Supplementary note: substitutions in an antibody Fv at a helical, mixed-charge site on an ABM domain-containing protein

The target was an ABM domain-containing protein from an unclassified Amoebophrya, and the sequence shown may be only one domain of it. The binder was an antibody Fv, whose heavy and light chain residues carry the prefixes H: and L:, while residues of the target are introduced as such. Both chains are numbered sequentially along the sequences shown, not by an antibody scheme. All structures and outcomes described here came from computation; none was measured at the bench.

Target sequence: MTSANNQAEQTVAIYVTVEIKTDRIDDFMEAMAFNTLESRKEPGCLRFDLLKSSEKENTYHFYEIYTNAAGLAAHRETPAYKKWAAFKESGGVVSQSVSKANGLLLQ

Starting binder sequence: VH: QVQLVQSGAEVKKPGSSVKVSCKASGGIFRDFIISWVRQAPGQGLEWMGGILLIIGFANYAQKFQGRVTITADESTSTAYMELSSLRSEDTAVYYCARIDIETLYDYYDVWGKGTTVTVSS VL: QSVLTQPPSVSAAPGQKVTISCSGSSSNIEDNEVSWYQQLPGTAPKLLIYDNNKRPSGIPDRFSGSKSGTSATLGITGLQTGDEADYYCGTQDFSKFLLWVFGGGTKLTVL

The site posed a mixed chemical problem. Target helices offered a nonpolar strip (M29, A33, F34, L37, with P79 nearby), but acidic E30 and E38 and basic R40, K41 and K83 were interleaved with it. A binder therefore had to cover greasy surface while answering charges of both signs. In the starting model, H:I55 lay against target M29, H:F57 against E30 and H:L52 against L37, all from CDR-H2, where H:N59 also hydrogen-bonded to E30. From CDR-H3, H:L104 covered R40, and H:D106 formed a salt bridge with K41 despite lying near the like-charged E38. From CDR-L3, L:Q92 hydrogen-bonded to E38 and K41, L:F94 contacted F34, E38 and P79, and L:F97 filled the area around E30, A33, F34 and L37.

When H:I55Y + L:F94Y + L:S95A was introduced into the parent sequence, binding to the target was predicted to be greatly weakened. H:I55 had covered target M29, L:F94 had covered F34, E38 and P79, and L:S95 had only grazed K83. The model placed none of the three new side chains with confidence, so no replacement contacts could be read. One possible reason is that tyrosine put a polar hydroxyl where isoleucine had met a nonpolar methionine, but the three effects could not be separated. The parent sequence was kept.

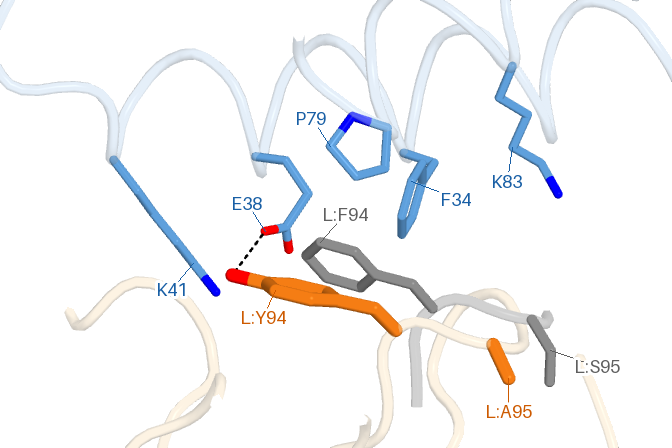
Close-up of L:F94Y and L:S95A, with the old side chains in gray, the new ones in orange and target residues F34, E38, K41, P79 and K83 in blue. Throughout, dashed lines are the polar contacts of just the one model drawn; the description keeps to bonds found in a majority of the models.

With H:I55D + H:F57Y + L:F94L, the binder was expected to bind the target far less avidly. The substitutions altered the CDR-H2 contacts with target M29 and E30 and the CDR-L3 contact with F34, E38 and P79. The new complex was not modelled confidently. Aspartate is charged and poorly suited to covering M29, which may have contributed, although the changes at H:57 and L:94 were made at the same time. The starting design remained the parent.

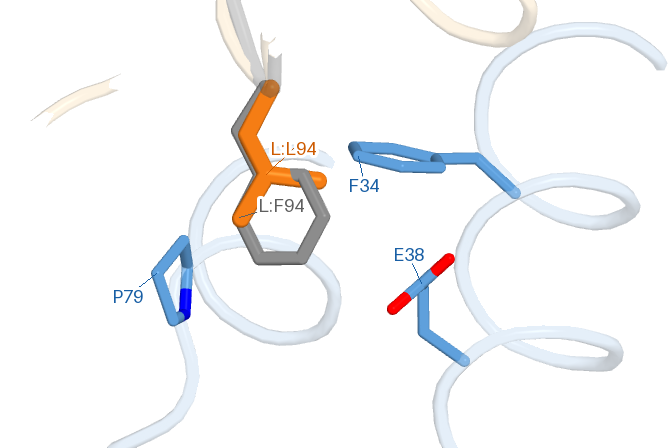
Close-up of L:F94L laid onto the pose of the earlier design, with target residues F34, E38 and P79.

As long as H:N59F + H:D106Y + L:F94L was included, the binder was predicted to underperform the parent sequence by a wide margin. H:N59 had hydrogen-bonded to target E30, and H:D106 had paired with K41. Phenylalanine cannot make a side-chain hydrogen bond, and tyrosine carries no negative charge to offer a lysine. Loss of these polar partners is a plausible cause, but the pose was uncertain and L:F94L was present too. The parent was again unchanged.

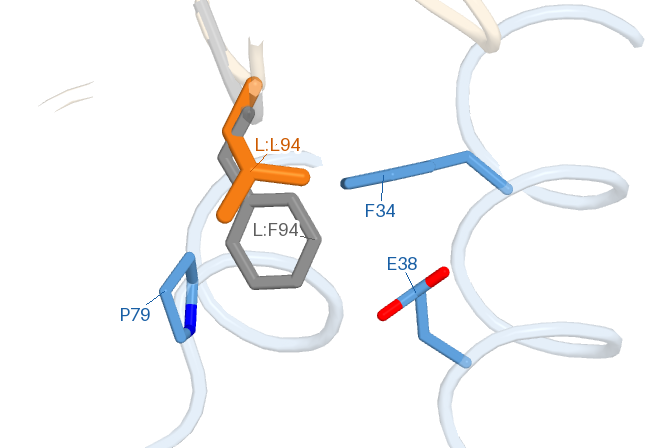
Close-up of L:F94L, with target residues F34, E38 and P79.

Applied to the parent sequence, H:D106I + L:F94W + L:F97E strongly disfavored binding in the prediction. H:D106I removed the acid that faced target K41, L:F94W enlarged the ring near F34, E38 and P79, and L:F97E replaced a ring that had covered E30, A33, F34 and L37. No reliable arrangement emerged for the new side chains. The glutamate probably suited its surroundings badly, being charged beside nonpolar residues and close to acidic E30. How much each substitution contributed remained unknown, and the starting design was retained.

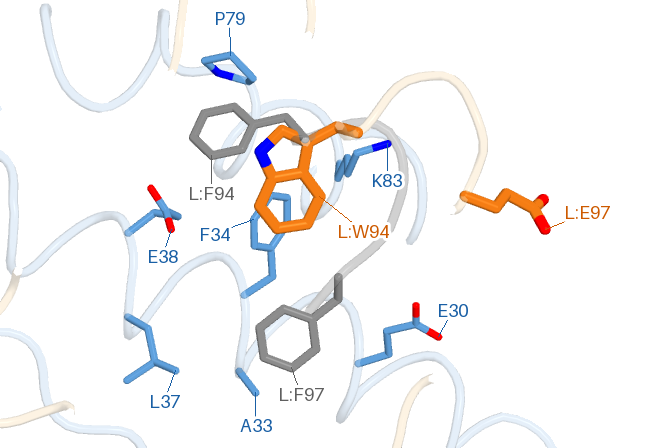
Close-up of L:F94W and L:F97E laid onto the pose of the earlier design, with target residues E30, A33, F34, L37, E38, P79 and K83.

If the binder underwent L:Q92K, its complex with the target was predicted to form more readily, a plain gain. In CDR-L3, the neutral glutamine had hydrogen-bonded to target E38 and K41. Lysine instead formed a salt bridge with E38, while its positive charge lay near that of K41. The likely inference is that pairing opposite charges at E38 outweighed the crowding of like charges at K41. Because this substitution was made alone, the predicted gain belonged to it, and L:K92 was carried forward in the new parent sequence.

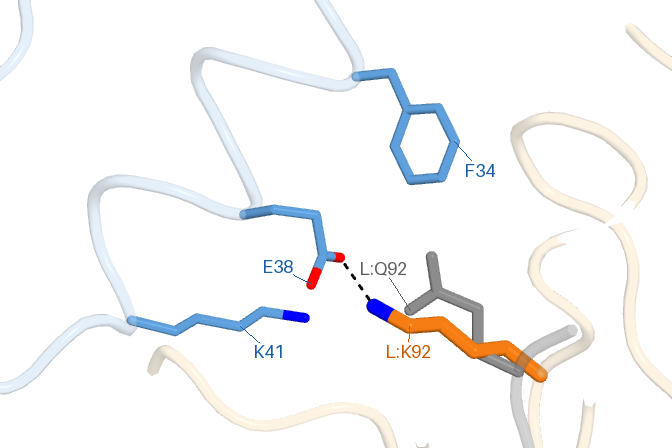
Close-up of L:Q92K, with target residues F34, E38 and K41.

In the L:K92R + L:F94I + L:L99G variant, the binder's hold on the target was predicted to be much weaker. L:R92 kept its positive charge, but the model showed it near target K41 without the salt bridge to E38. L:I94 made only slight contact with F34 and K83, whereas phenylalanine had covered F34, E38 and P79 and its backbone had hydrogen-bonded to K83. L:L99 had no steady target contact before or after the change to glycine. The smaller, non-aromatic side chain at L:94 and the missing charge pair both fit the result, with neither isolated. L:K92 and L:F94 stayed in the parent.

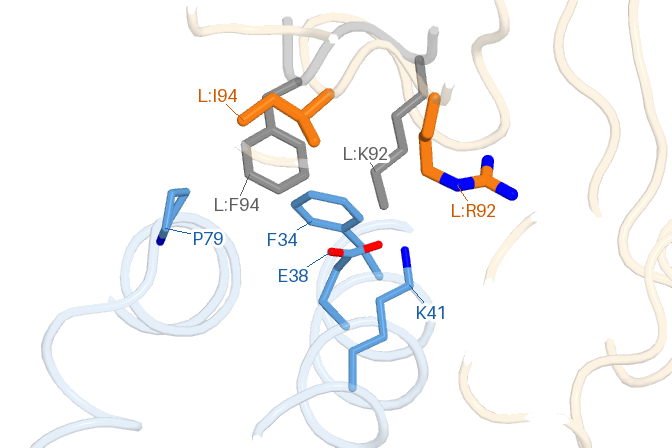
Close-up of L:F94I and L:K92R, with target residues F34, E38, K41 and P79.

When H:I28N + L:F94Y + L:S95T was introduced into the parent sequence, binding to the target was predicted to be essentially unchanged. H:28, in CDR-H1, had no steady target contact with either residue. L:Y94 still covered target F34 and P79, though its contact with E38 and its backbone hydrogen bond to K83 were no longer seen. L:T95 grazed K83 much as serine had. Tyrosine retains an aromatic ring, which may explain why the main nonpolar contact survived. With no gain predicted, none of these substitutions was carried forward.

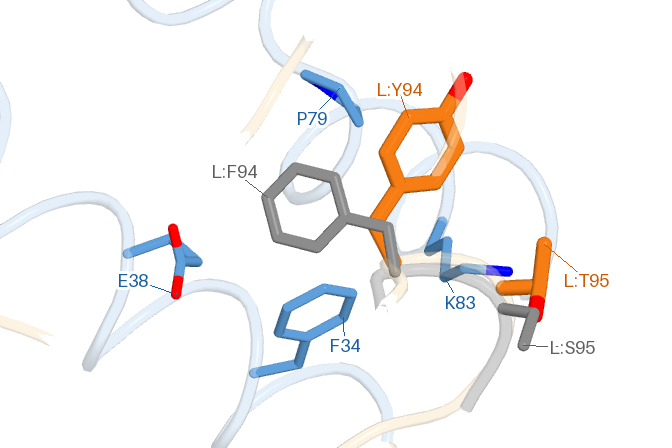
Close-up of L:F94Y and L:S95T, with target residues F34, E38, P79 and K83.

With H:L52N + L:S95T + L:F97Y, the binder was expected to bind the target far less avidly. H:L52 had covered target L37, and L:F97 had reached E30, A33, F34 and L37; L:S95 had lain at the edge near K83. The new pose was too uncertain to show what replaced these contacts. Both H:L52N and L:F97Y added polarity against largely nonpolar surface, a reasonable but unseparated explanation. The L:Q92K design continued as the parent.

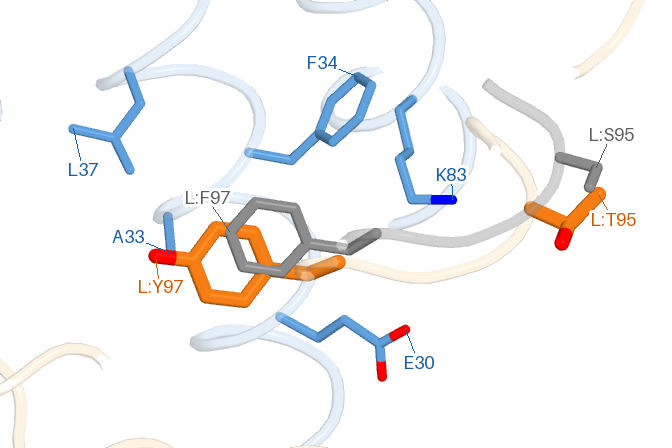
Close-up of L:F97Y and L:S95T, with target residues E30, A33, F34, L37 and K83.

As long as H:L52Y + H:F57R + L:E33Y was included, the binder was predicted to underperform the parent sequence by a wide margin. In CDR-H2, leucine had met target L37 and phenylalanine had covered E30; in CDR-L1, L:E33 had come only lightly near K41. No dependable contacts were modelled for the replacements. Arginine at H:57 had the charge to attract E30, yet any such attraction did not rescue the combination. The contacts did not reveal which substitution mattered most, and the parent sequence stood.

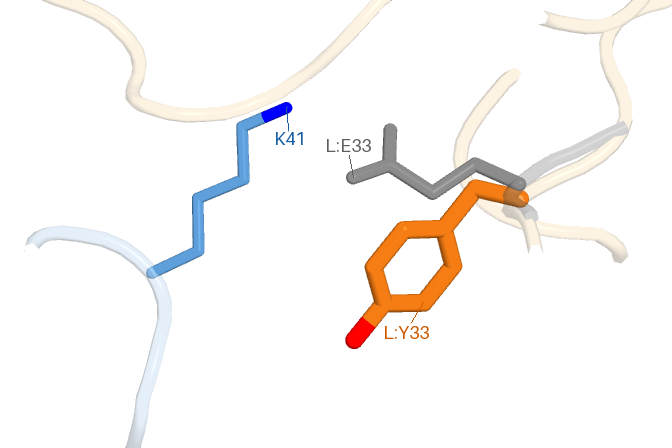
Close-up of L:E33Y laid onto the pose of the earlier design, with target residue K41.

Applied to the parent sequence, H:F57W + H:I101L + L:K92R strongly disfavored binding in the prediction. H:F57 had covered target E30, H:I101 in CDR-H3 had covered L37, and L:K92 had paired with E38. All three replacements broadly preserved character: a larger aromatic ring, a leucine for an isoleucine, and one positive charge for another. Even so, the interface was not placed confidently. Differences in side-chain size and shape may have mattered, but the modelled contacts could not assign the loss to any one of them. The original three residues were kept.

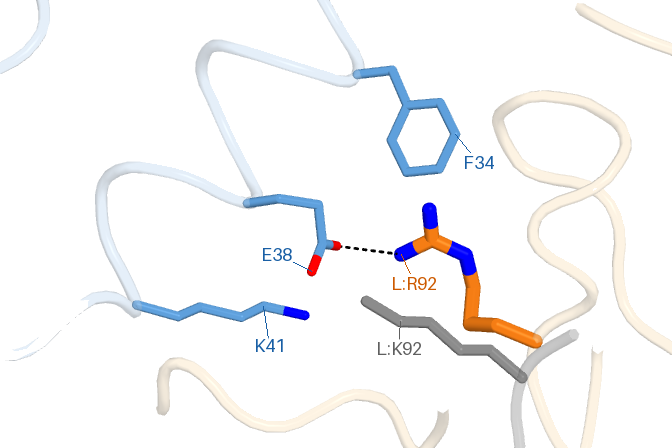
Close-up of L:K92R, with target residues F34, E38 and K41.

If the binder underwent H:I55A + H:F57A + H:I101P, its complex with the target was predicted to form far less readily. The parent side chains had covered target M29, E30 and L37, respectively. Two were cut back to alanine and the third became proline, and no trustworthy pose resulted. The simplest inference is that too little side-chain surface remained to cover the helices. Proline also restricts the backbone, so the loss could not be credited to the alanines alone. The parent sequence did not change.

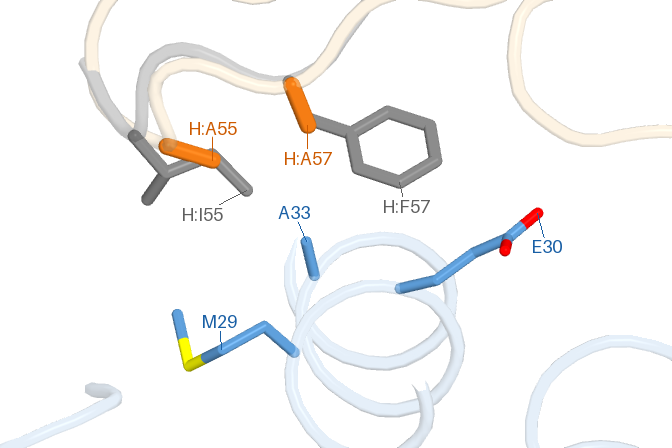
Close-up of H:I55A and H:F57A laid onto the pose of the earlier design, with target residues M29, E30 and A33.

In the H:L52K + H:D106E + L:F94L variant, the binder's hold on the target was predicted to be much weaker. H:L52 had covered target L37, H:D106 had paired with K41, and L:F94 had covered F34, E38 and P79. H:D106E kept the negative charge but lengthened the side chain, while H:L52K put a charge against a leucine and L:F94L removed a ring. The last two changes offer a plausible reason, although the uncertain pose left all three contributions tangled. None was adopted.

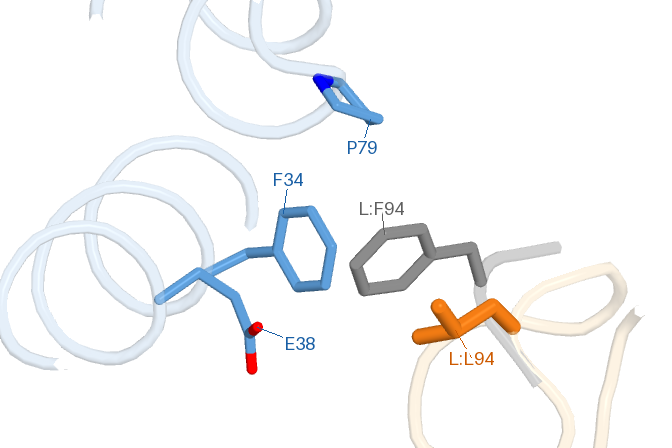
Close-up of L:F94L, with target residues F34, E38 and P79.

When H:L53V + L:D31G + L:F94Y was introduced into the parent sequence, binding to the target was predicted to be plainly improved. H:53 in CDR-H2 and L:31 in CDR-L1 had no steady target contact before or after substitution. At L:94, tyrosine kept the contacts with target F34, E38 and P79 and the backbone hydrogen bond to K83, and it added a hydrogen bond to E38. H:N59 was also seen hydrogen-bonding to E30. The extra polar contact at E38 may have helped, but L:F94Y was not tested alone, so the gain belonged to the set. All three substitutions entered the parent sequence.

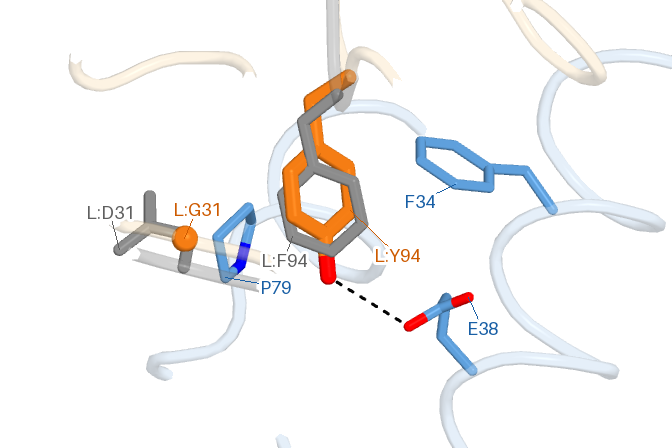
Close-up of L:F94Y and L:D31G, with target residues F34, E38 and P79.

With H:F57Y + L:K92R + L:K96H, the binder was expected to bind the target far less avidly. H:Y57 still covered target E30 and gained a hydrogen bond to it, yet the overall pose shifted and H:N59 lost its own hydrogen bond to E30. L:R92 made no steady contact, so the salt bridge to E38 disappeared, while L:H96 stayed at the margin near E30, as lysine had. The lost charge pair is a likely contributor, though not an isolated one. The new bond from H:Y57 was evidently not enough to offset the rest. The parent sequence was retained.

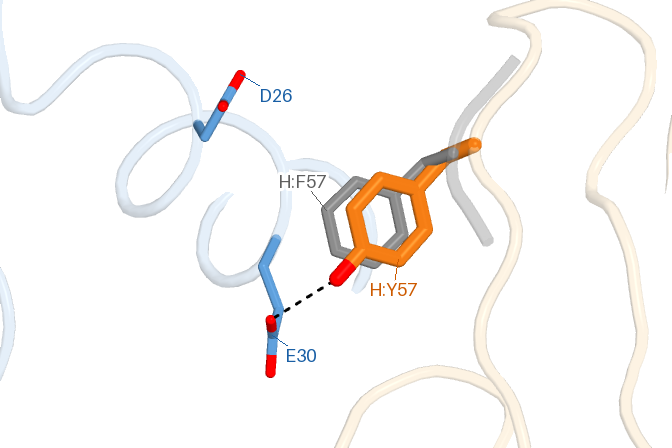
Close-up of H:F57Y, with target residues D26 and E30.

As long as H:E102Q + H:Y107K + L:N53S was included, the binder was predicted to outbind the parent sequence, by a plain margin. The two CDR-H3 positions and the CDR-L2 position lacked steady target contacts both before and after the change. The contact between H:L52 and target L37 was even lost. Nothing at the interface therefore explained the gain, and no single substitution could be credited. All three were nevertheless carried forward.

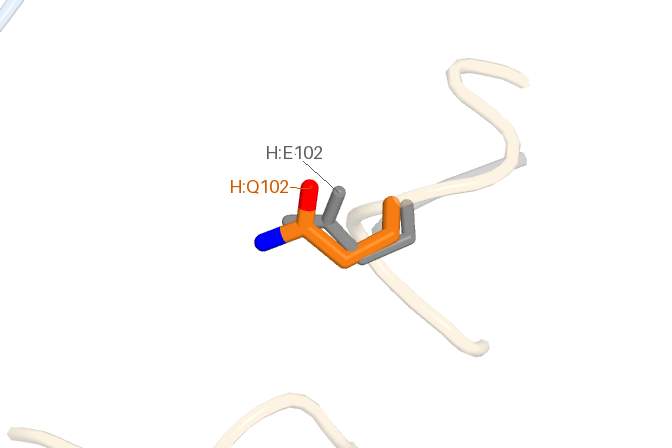
Close-up of H:E102Q, where no target residue lies close enough to be drawn.

Applied to the parent sequence, L:K92Y strongly disfavored binding in the prediction. Lysine had formed a salt bridge with target E38 while lying near K41; tyrosine made no steady contact with either. Since tyrosine is neutral, it could not replace the charge pair, which probably accounts for the loss. It did remove the like-charge crowding at K41, but that relief brought no predicted benefit. As a lone substitution, this variant tied the large loss directly to L:92, and lysine was kept there.

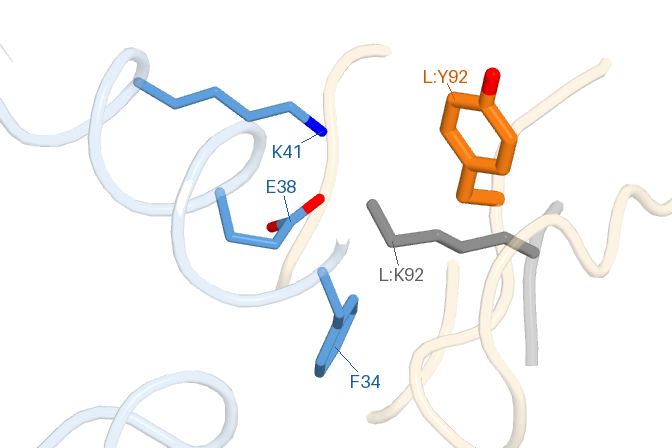
Close-up of L:K92Y, with target residues F34, E38 and K41.

If the binder underwent H:I55S + H:F57S + L:F97Y, its complex with the target was predicted to form far less readily. The two serines replaced side chains that had covered target M29 and E30, and tyrosine replaced the phenylalanine lying against E30, A33, F34 and L37. The model gave no confident placement for any of them. Serine is small and polar, so lost nonpolar coverage is a reasonable inference, with the share due to L:F97Y unresolved. The parent sequence remained in place.

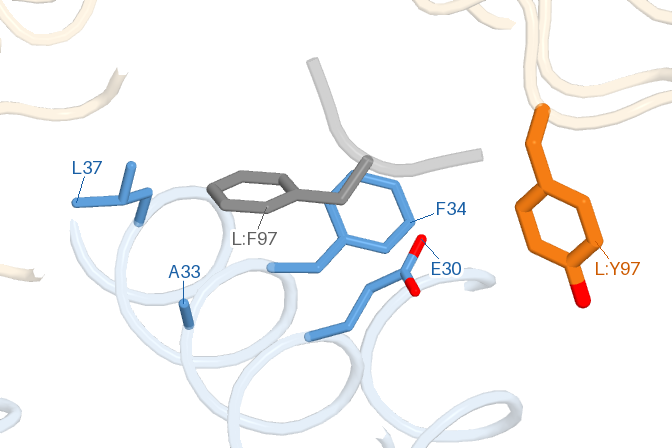
Close-up of L:F97Y laid onto the pose of the earlier design, with target residues E30, A33, F34 and L37.

In the L:S95R variant, the binder's hold on the target was predicted to be about the same. The backbone at L:95 hydrogen-bonded to target K83 with either residue, whereas the backbone hydrogen bond from neighboring L:Y94 to K83 was lost. Arginine brought a positive charge toward a basic residue and gained no new contact. The preserved backbone bond fits the neutral result, since it did not depend on the side chain. L:S95 was retained.

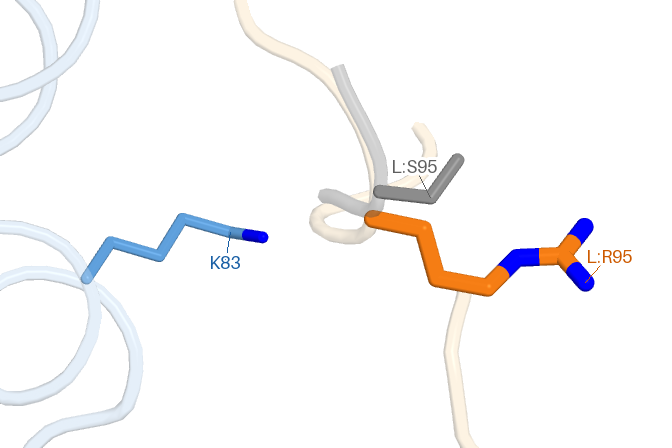
Close-up of L:S95R, with target residue K83.

The best design overall was therefore the parent sequence that combined L:Q92K, H:L53V + L:D31G + L:F94Y, and H:E102Q + H:Y107K + L:N53S. It was predicted to bind far better than the starting design, with moderate confidence in its modelled interface.

Final binder sequence: VH: QVQLVQSGAEVKKPGSSVKVSCKASGGIFRDFIISWVRQAPGQGLEWMGGILVIIGFANYAQKFQGRVTITADESTSTAYMELSSLRSEDTAVYYCARIDIQTLYDKYDVWGKGTTVTVSS VL: QSVLTQPPSVSAAPGQKVTISCSGSSSNIEGNEVSWYQQLPGTAPKLLIYDNSKRPSGIPDRFSGSKSGTSATLGITGLQTGDEADYYCGTKDYSKFLLWVFGGGTKLTVL

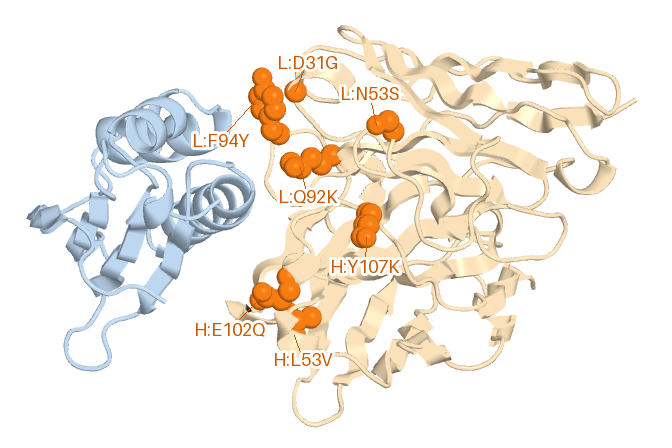
The whole final complex, with the target in pale blue, the binder in pale orange and the side chains that differ from the start as orange spheres.

Taken together, the predictions favored a binder that covers the nonpolar strip and places charges selectively around it. The clearest lesson concerned L:92, where lysine was favored over both glutamine and tyrosine in single-substitution variants. It paired with target E38 despite the nearby K41. Arginine fared poorly there in every combination tried, so positive charge alone did not appear sufficient, though arginine was never tested by itself.

At L:94, an aromatic side chain seemed the safest choice: tyrosine appeared in one improved and one neutral combination, but also in one that was much worse. Leucine and isoleucine occurred only in much weaker combinations, as did tryptophan, so aromaticity did not guarantee success. L:95 tolerated arginine, and its useful contact with K83 came from the backbone.

The predictions also favored keeping isoleucine at H:55 against M29, phenylalanine at H:57 against E30, phenylalanine at L:97 across E30, A33, F34 and L37, and isoleucine at H:101 against L37. Every combination that altered these positions lost heavily, whether the replacements were small, polar, charged or, at some positions, fairly similar. Asparagine at H:59, facing E30, and aspartate at H:106, facing K41, also merited preservation, and L:E33 ended in a salt bridge with K41. Evidence at all these positions came from combined substitutions and remains provisional. H:L52 was less clear: its replacements accompanied large losses, yet its contact with L37 vanished in an improved design. Small or charged side chains over the greasy strip, and the loss of the acid facing K41 or the lysine facing E38, were the main features to avoid.